Fitting a minibinder to the N-acetyltransferase GCN5

An aromatic ring in a loop was the landmark of this site on the N-acetyltransferase GCN5 from Novosphingobium. It belonged to a phenylalanine, against which an 81-residue minibinder laid several of its strands. All structures and binding outcomes described here were computed, with no affinity measurement behind them.

Target sequence: MFIRTERLFLRPGWPEDLEDIFEALNSDAVPRTLTVPGLPRSLGEVRALLEGERDQRLPQFMIYLRAPGGARLVGHIGLVAGERGEVELVYWIKGRFCGLGFAREAVRAMLDHARALGHHRIVAYEPLDSESDARVLLAAGFEDSFRIEERFSAARGEAVAVHCYEAPLEWRAMPPVGRVAYERSSAQPLSA

Starting binder sequence: HFYKKVGNTYTFQLDYKKPVKHTEPAIKIPITVNGKEYEVKAVVLRLKSGEVLVKFKLKDGEIVSEEEALKIAEEILKALQ

Predicted structure:
């Protein structure tokens, strides 16, 4: 249920998160990386997402920064079904937390989780004018599929051009000398 | 124009009014600029706005200036007319 990283923990959204999620999605900091056709904007729409049925193979996690004074909402990360039967990774980070490596940390953790869930390939889309998203995706283990397309972005209210990235998840890297590779990703889910 | 570089991959959004062939999948094409030959992997897409995206990748370790990269993008479009 919970995923712990170096600085973060990821957990499902709960009804008590309603106001924090609503405020984040309706703040000036709507992330430029969102190329999805729809965003929940009203309190009722956010509540419907929190109360709706969940696909266990397509998890939705709130991202929290662990801190001595309590956890702080950083953003959201999830897996969604794409139009062509793809599984797409979508995330956003609140503006004040951008540029601190949190997106990369969360994306790496989600890819490890997706492998444990049995996904073989995850896609992600990056707007052409994004300053940082390609570096995040590549550092987390995505590869440039060398495709470009246009898709509607609800966050921008227009069609945007995007690069497509993909992460193959059946790949197993040999560990470097003296490292225990994949211990967290292999041991964490019930796949053992 | 719009310009972005990630490693040895370059992307331009250009106002290019001549017809161009779409590429899907990406193609490999030889390009010569200022007497130097490049073998590029390229993809081209015309946007609804009428502008054209050119994304291309050079060989590993091959880095060029923005000015040279723009000339390569323009030669790719000429080759695909």
């Amino acid at each position: 249920m919970f995923i712990r990283t170096e600085r973060l923990f990821l957990r499902p959204g709960w009804p008590e998160d309603l106001e924090d999620i609503f405020e984040a999605l309706n703040s000036d900091a709507v992330p430029r990386t969102l190329t999805v056709p729809g965003l929940p904007r009203s309190l009722g729409e956010v509540r419907a997402l929190l109360e709706g049925e969940r696909d266990q193979r397509l998890p939705q996690f709130m991202i929290y920064l662990r801190a001595p004074g309590g956890a702080r909402l950083v953003g959201h990360i999830g897996l969604v079904a794409g139009e062509r039967g793809e599984v797409e990774l979508v995330y956003w980070i609140k503006g004040r937390f951008c540029g601190l490596g949190f997106a990369r940390e969360a994306v790496r953790a989600m890819l490890d989780h997706a492998r444990a869930l049995g996904h073989h390939r995850i896609v992600a889309y990056e707007p052409l004018d994004s300053e940082s998203d390609a570096r995040v995706l590549l550092a987390a283990g995505f590869e440039d599929s060398f495709r470009i397309e246009e898709r509607f972005s609800a966050a921008r209210g227009e069609a945007v051009a995007v690069h497509c990235y993909e992460a193959p998840l059946e790949w197993r890297a040999m560990p470097p000398v003296g490292r225990v590779a994949y211990e967290r990703s292999s041991a964490q889910p019930l796949s053992a | 124009h719009f310009y972005k570089k990630v490693g040895n991959t370059y992307t331009f959004q250009l106002d290019y009014k001549k017809p161009v062939k779409h590429t899907e999948p990406a193609i490999k094409i030889p390009i010569t600029v200022n007497g130097k030959e490049y073998e590029v992997k390229a993809v081209v897409l015309r946007l609804k706005s009428g502008e054209v995206l050119v994304k291309f990748k050079l060989k590993d370790g091959e880095i060029v200036s923005e000015e040279e990269a723009l000339k390569i993008a323009e030669e790719i479009l000429k080759a695909l007319q």

The target's F146 lay against binder residues T9, K41, V43, K55 and K57. Binder K55 also formed a salt bridge with target D144 and a hydrogen bond with target H163, while binder K4 paired with target E126. The binder's L45 and L53 met target I148, and its L47 and K48 met target E150. This design was the first baseline. Each step made replacements in the binder and was compared with the baseline, the best design up to that point.

Step 1 changed E to D at position 24, and predicted binding was essentially unchanged. The glutamate, in a binder loop, had only grazed target R147, and the shorter aspartate made no lasting contact. There seemed to be little to lose, and the baseline kept E24.

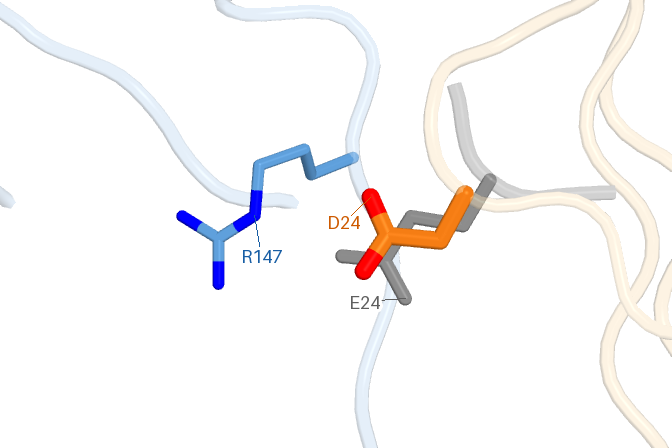
E to D at position 24 near target R147, with the old side chain gray, the new one orange and target residues blue. Here and below, any dashes link polar atoms that lie close in one sampled model; only those that persist from model to model count as bonds in the text.

Step 2 combined K to W at position 55 with K to Y at position 57. Predicted binding was far weaker. Both lysines, on strand 5, had rested on target F146, and K55 had also held target D144 and H163. The variant could not be placed reliably on the target, so its contacts were unknown. Lost charge or added bulk could have been responsible, at either position. Both lysines stayed.

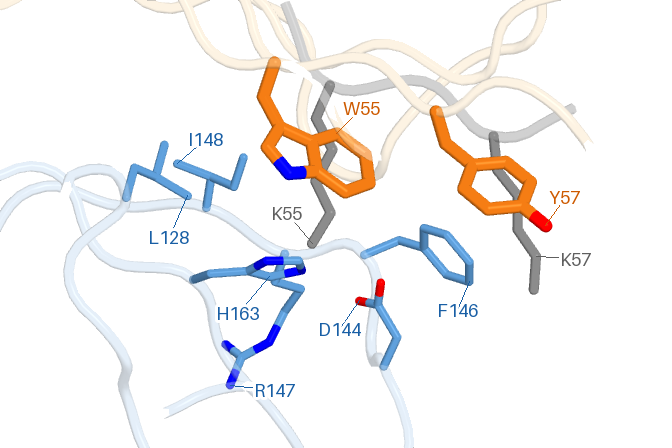
K to W at position 55 and K to Y at position 57, with target D144, F146, I148 and H163.

With V to A at position 43, step 3 came out ahead in the prediction. This strand 4 residue touched target F146 and I148 both before and after, so the contacts alone did not explain the gain. Possibly a single methyl group let the strand settle more comfortably than branched valine had. A43 entered the baseline.

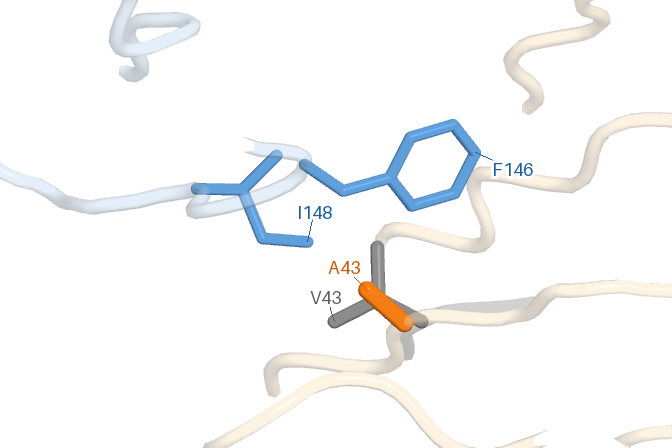
V to A at position 43, with target F146 and I148.

Step 4, Q to I at position 13, left computed binding about level. Glutamine on strand 2 had just brushed target L128, whereas isoleucine packed against it. Although two nonpolar side chains were a natural match, the added contact brought no clear benefit, and Q13 remained.

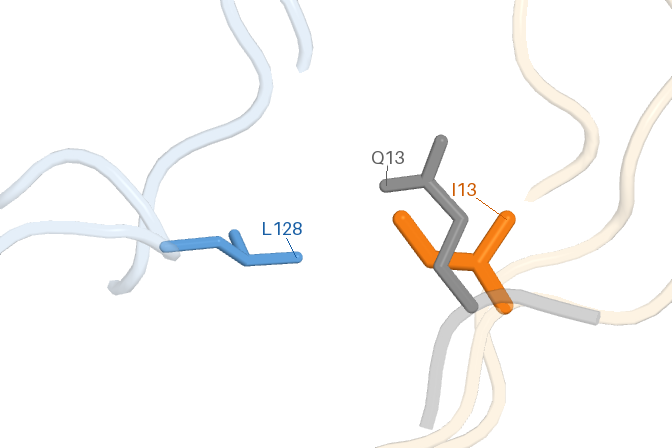
Q to I at position 13, with target L128.

Step 5 changed K to I at position 41 and made no clear difference to predicted binding. The binder shifted on the target, but this strand 4 position still lay against target F146. The hydrocarbon stem of lysine apparently served the ring about as well as isoleucine did, and the baseline stood.

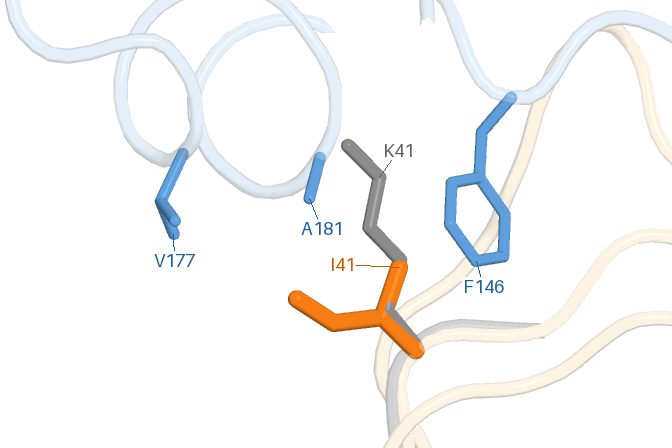
K to I at position 41, with target F146, V177 and A181 and the old binder laid onto the new pose.

In step 6, L to H at position 47, computed binding went down. Leucine on strand 4 had leaned on target E150. Histidine kept that contact, added a hydrogen bond to it and reached target A161, but binder L53 lost touch with target I148. The new polar bond may not have repaid the loss of nonpolar packing nearby. L47 was retained.

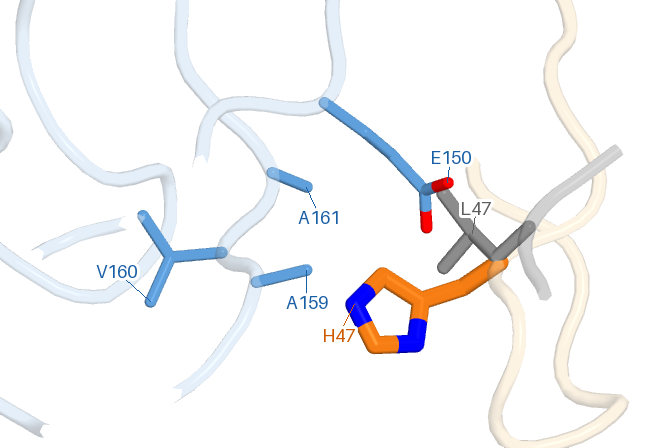
L to H at position 47, with target E150, A159, V160 and A161.

Step 7 changed F to M at position 2, with predicted binding about the same. On strand 1, methionine covered target L128 as phenylalanine had, suggesting that a flexible nonpolar chain could stand in for the ring. Binder K4 also gained contact with target L128, and binder V6 with target A134, to no evident advantage. F2 stayed.

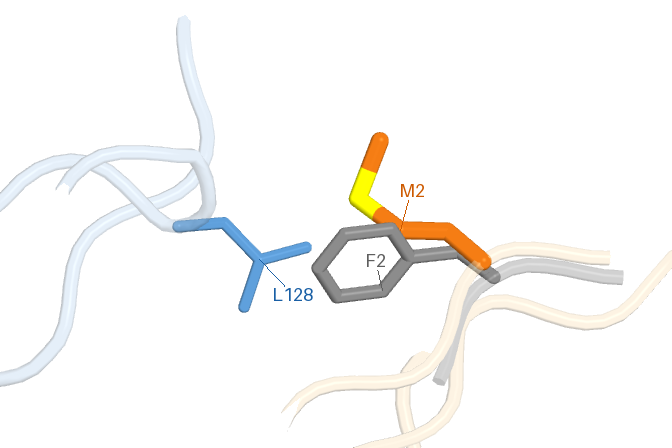
F to M at position 2, with target L128.

Step 8 changed K to R at position 55, and predicted binding was greatly reduced. Lysine had run past target F146, I148 and H163 while bonding to D144 and H163. With arginine, no dependable arrangement of the complex emerged. Since both residues were positive, charge alone seemed insufficient, and the broad guanidinium group may not have fitted where the compact amine had. The replacement was dropped.

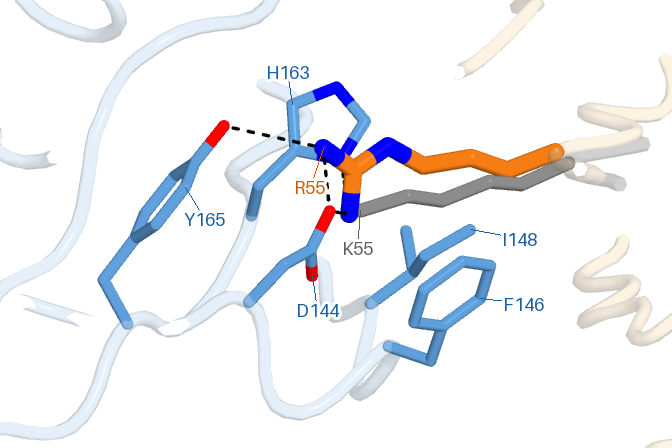
K to R at position 55, with target D144, F146, I148, H163 and Y165.

Step 9 paired F to I at position 2 with K to D at position 41 and came out behind in the prediction. Isoleucine failed to keep the contact with target L128. Aspartate still touched target F146, but binder T9 no longer did. Shorter reach at position 2 and a carboxylate beside the aromatic ring were both plausible causes, and this step could not separate them. Neither replacement was kept.

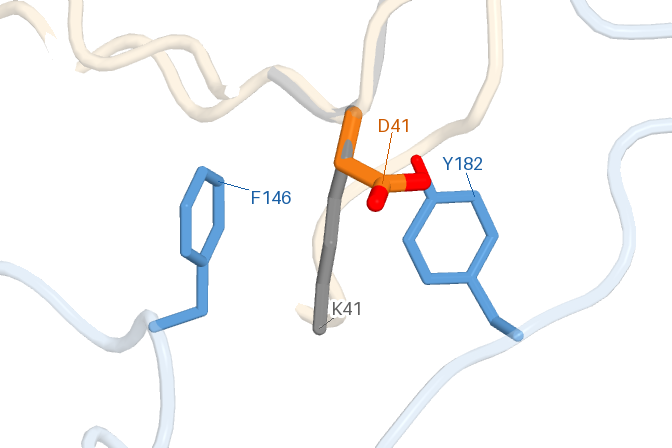
K to D at position 41, with target F146 and Y182 and the old binder laid onto the new pose.

After K to Y at position 55 in step 10, computed binding went down sharply. Tyrosine still lay against target F146, I148 and H163, but the salt bridge to D144 became a hydrogen bond and the bond to H163 vanished. Binder F2, T9 and T11 also lost their respective contacts with target L128, F146 and H163. A neutral, bulky ring thus appeared to unsettle the surrounding interface, and the baseline kept its lysine.

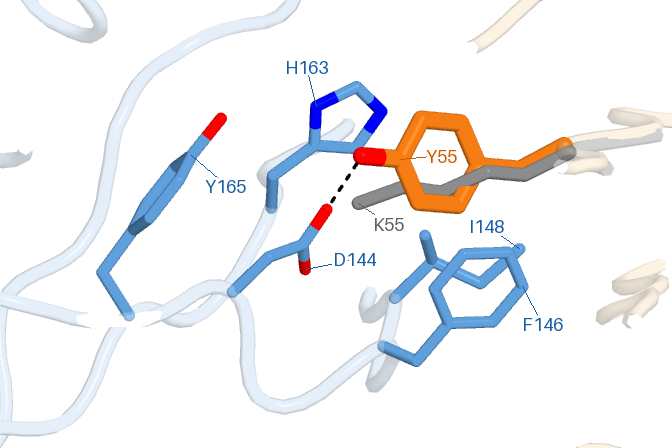
K to Y at position 55, with target D144, F146, I148, H163 and Y165.

Step 11 repeated E to D at position 24, now alongside A43, and predicted binding was again about unchanged. This time glutamate had no persistent contact and aspartate skimmed target R147, the reverse of step 1. So faint and changeable a contact probably mattered little, and E24 remained.

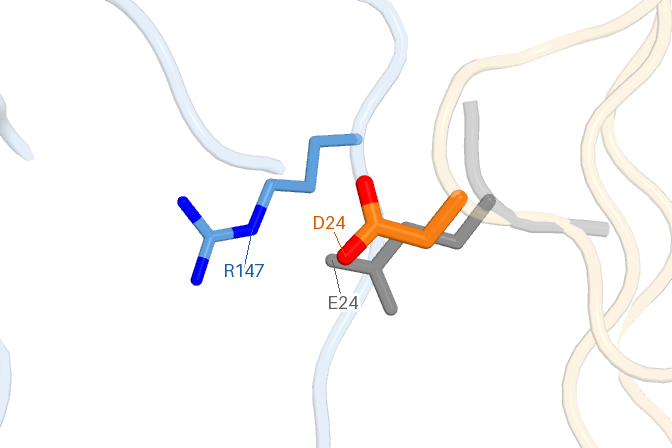
E to D at position 24, with target R147.

Step 12 changed P to S at position 25 and A to V at position 43. It scored below the baseline in the prediction. Neither residue at loop position 25 engaged the target, and valine met target F146 and I148 just as alanine had. The result agreed with the preference for alanine isolated in step 3, although losing a rigid proline might also have contributed. Both replacements were discarded.

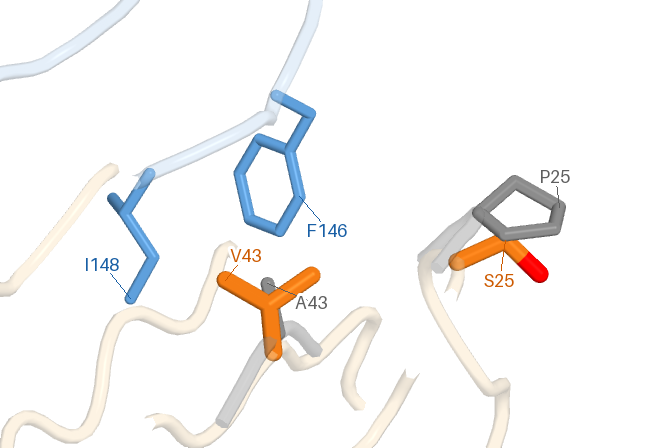
A to V at position 43 and P to S at position 25, with target F146 and I148.

Step 13 joined T to D at position 9 with L to F at position 14, and predicted binding was weaker. Both lay on strand 2. Aspartate preserved threonine's contact with target F146 but brought a negative charge close to target D144, making repulsion a likely cause. Position 14 had no stable target contact in either form, yet an effect on the binder's own packing could not be excluded. The baseline held.

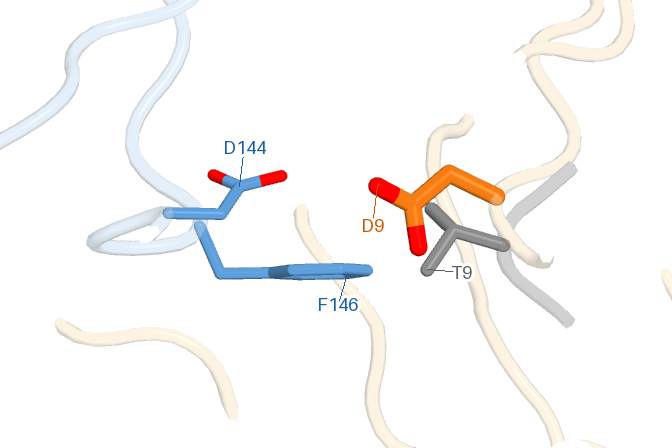
T to D at position 9, with target D144 and F146.

Step 14 changed K to T at position 28 and K to S at position 48, and predicted binding was improved. Position 28, on strand 3, made no sustained contact before or after. At loop position 48, the backbone hydrogen bond to target E150 survived, and lysine's packing gave way to a hydrogen bond from serine to the same glutamate. A short hydroxyl side chain may have suited that carboxylate, though neither replacement was tested alone. Both joined the baseline.

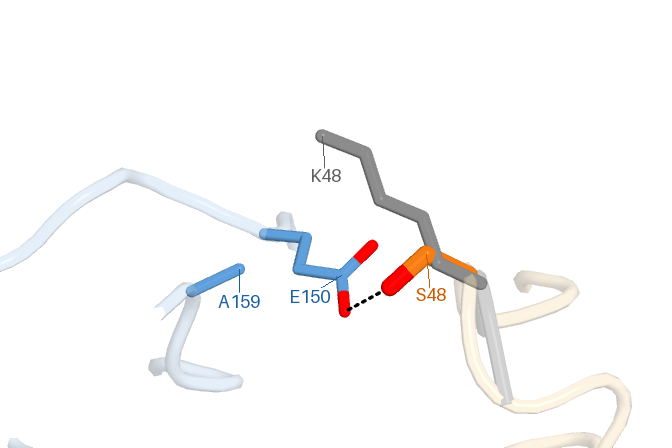
K to S at position 48, with target E150 and A159.

With L to Y at position 47, step 15 came out behind in the prediction. Leucine had by now been touching target E150 and A161. Tyrosine kept only A161, and binder K55 lost contact with target I148. As with histidine, a ring here cost another binder residue its packing against I148, suggesting a poorer fit of shapes. L47 stayed.

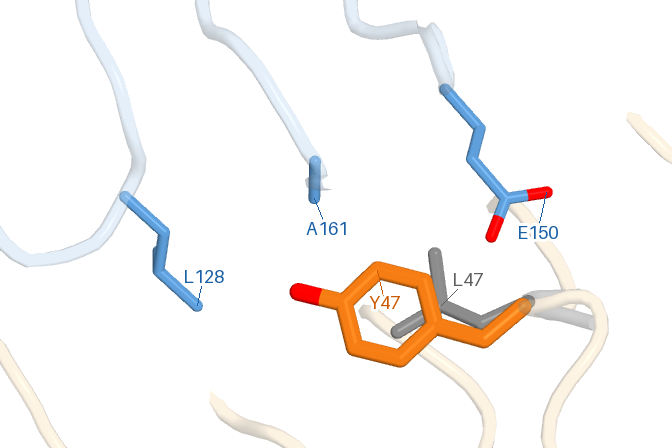
L to Y at position 47, with target L128, E150 and A161.

Step 16 changed K to R at position 4, and computed binding went up. Lysine on strand 1 had formed a salt bridge with target E126 and hydrogen bonds to the target backbone at L128 and S130. Arginine gave up the S130 bond, kept the others, packed against target H163 and hydrogen-bonded to target Y165. Binder V6 also gained contact with target E131. The longer reach and multiple donors of arginine probably suited this spread of partners, and R4 was carried forward.

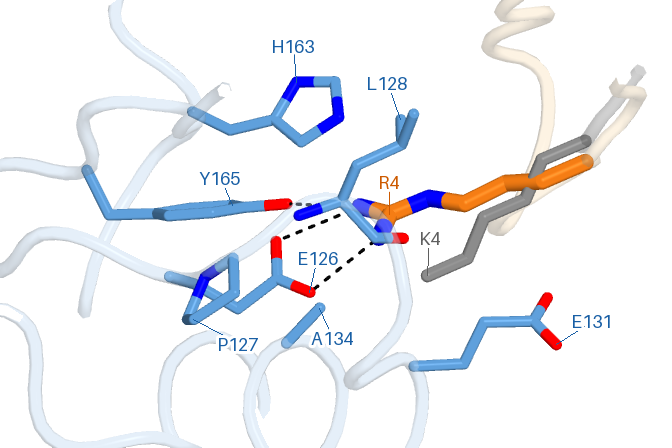
K to R at position 4, with target E126, L128, E131, H163 and Y165.

In step 17, A to P at position 43, predicted binding was much weaker. Proline still touched target F146 and I148, and binder R4 gained a hydrogen bond to target H163, but binder A26 lost its contact with F146. With a constrained backbone and no amide hydrogen, proline probably distorted strand 4. A43 was retained.

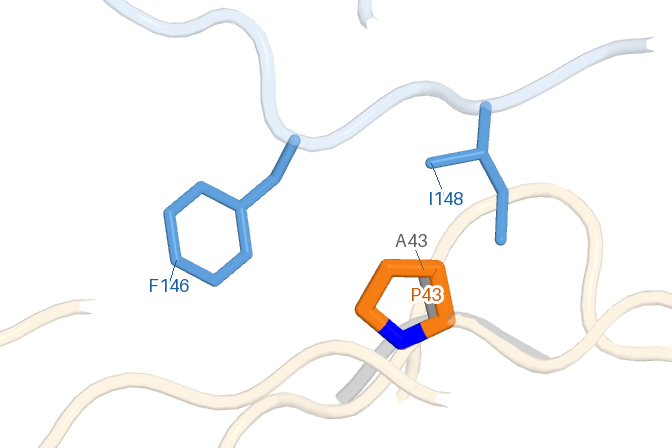
A to P at position 43, with target F146 and I148.

The best design was therefore that of step 16. It carried K to R at position 4, K to T at position 28, V to A at position 43 and K to S at position 48. Its predicted binding was far stronger than at the start, and its interface was modelled with confidence.

Final binder sequence: HFYRKVGNTYTFQLDYKKPVKHTEPAITIPITVNGKEYEVKAAVLRLSSGEVLVKFKLKDGEIVSEEEALKIAEEILKALQ

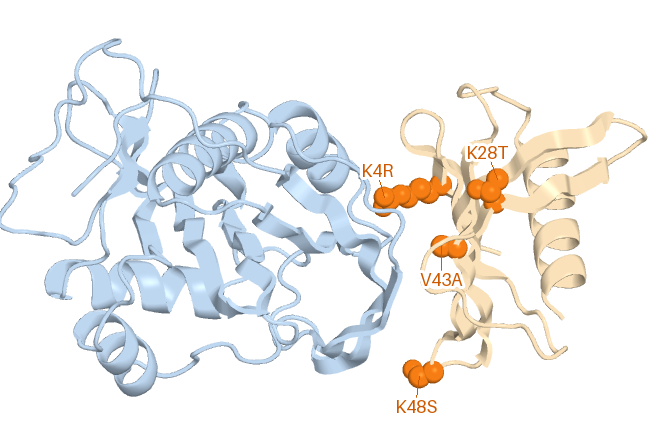
The whole final complex, with the target pale blue, the binder pale orange and side chains that differ from the start as orange spheres.

For this target, the predictions favored two positive binder residues of different shapes. Position 55 called for lysine, whose slender chain passed target F146 and I148 to reach D144 and H163. Position 4 did better with arginine, which linked target E126, L128, H163 and Y165. Around them, the favored binder had a small alanine at 43 against target F146 and I148, and leucine at 47 against target E150 and A161. Serine at 48 bonded to that same glutamate, although its gain came together with threonine at 28. Binder T11, L45 and L53 supplied further packing but were never varied.

The predictions were indifferent to methionine at binder position 2, isoleucine at 13 or 41, and aspartate at 24. They disfavored arginine or an aromatic residue at 55, valine and especially proline at 43, and histidine or tyrosine at 47. On the less certain evidence of paired replacements, they also argued against aspartate at 9 or 41, beside target F146, and against isoleucine at 2.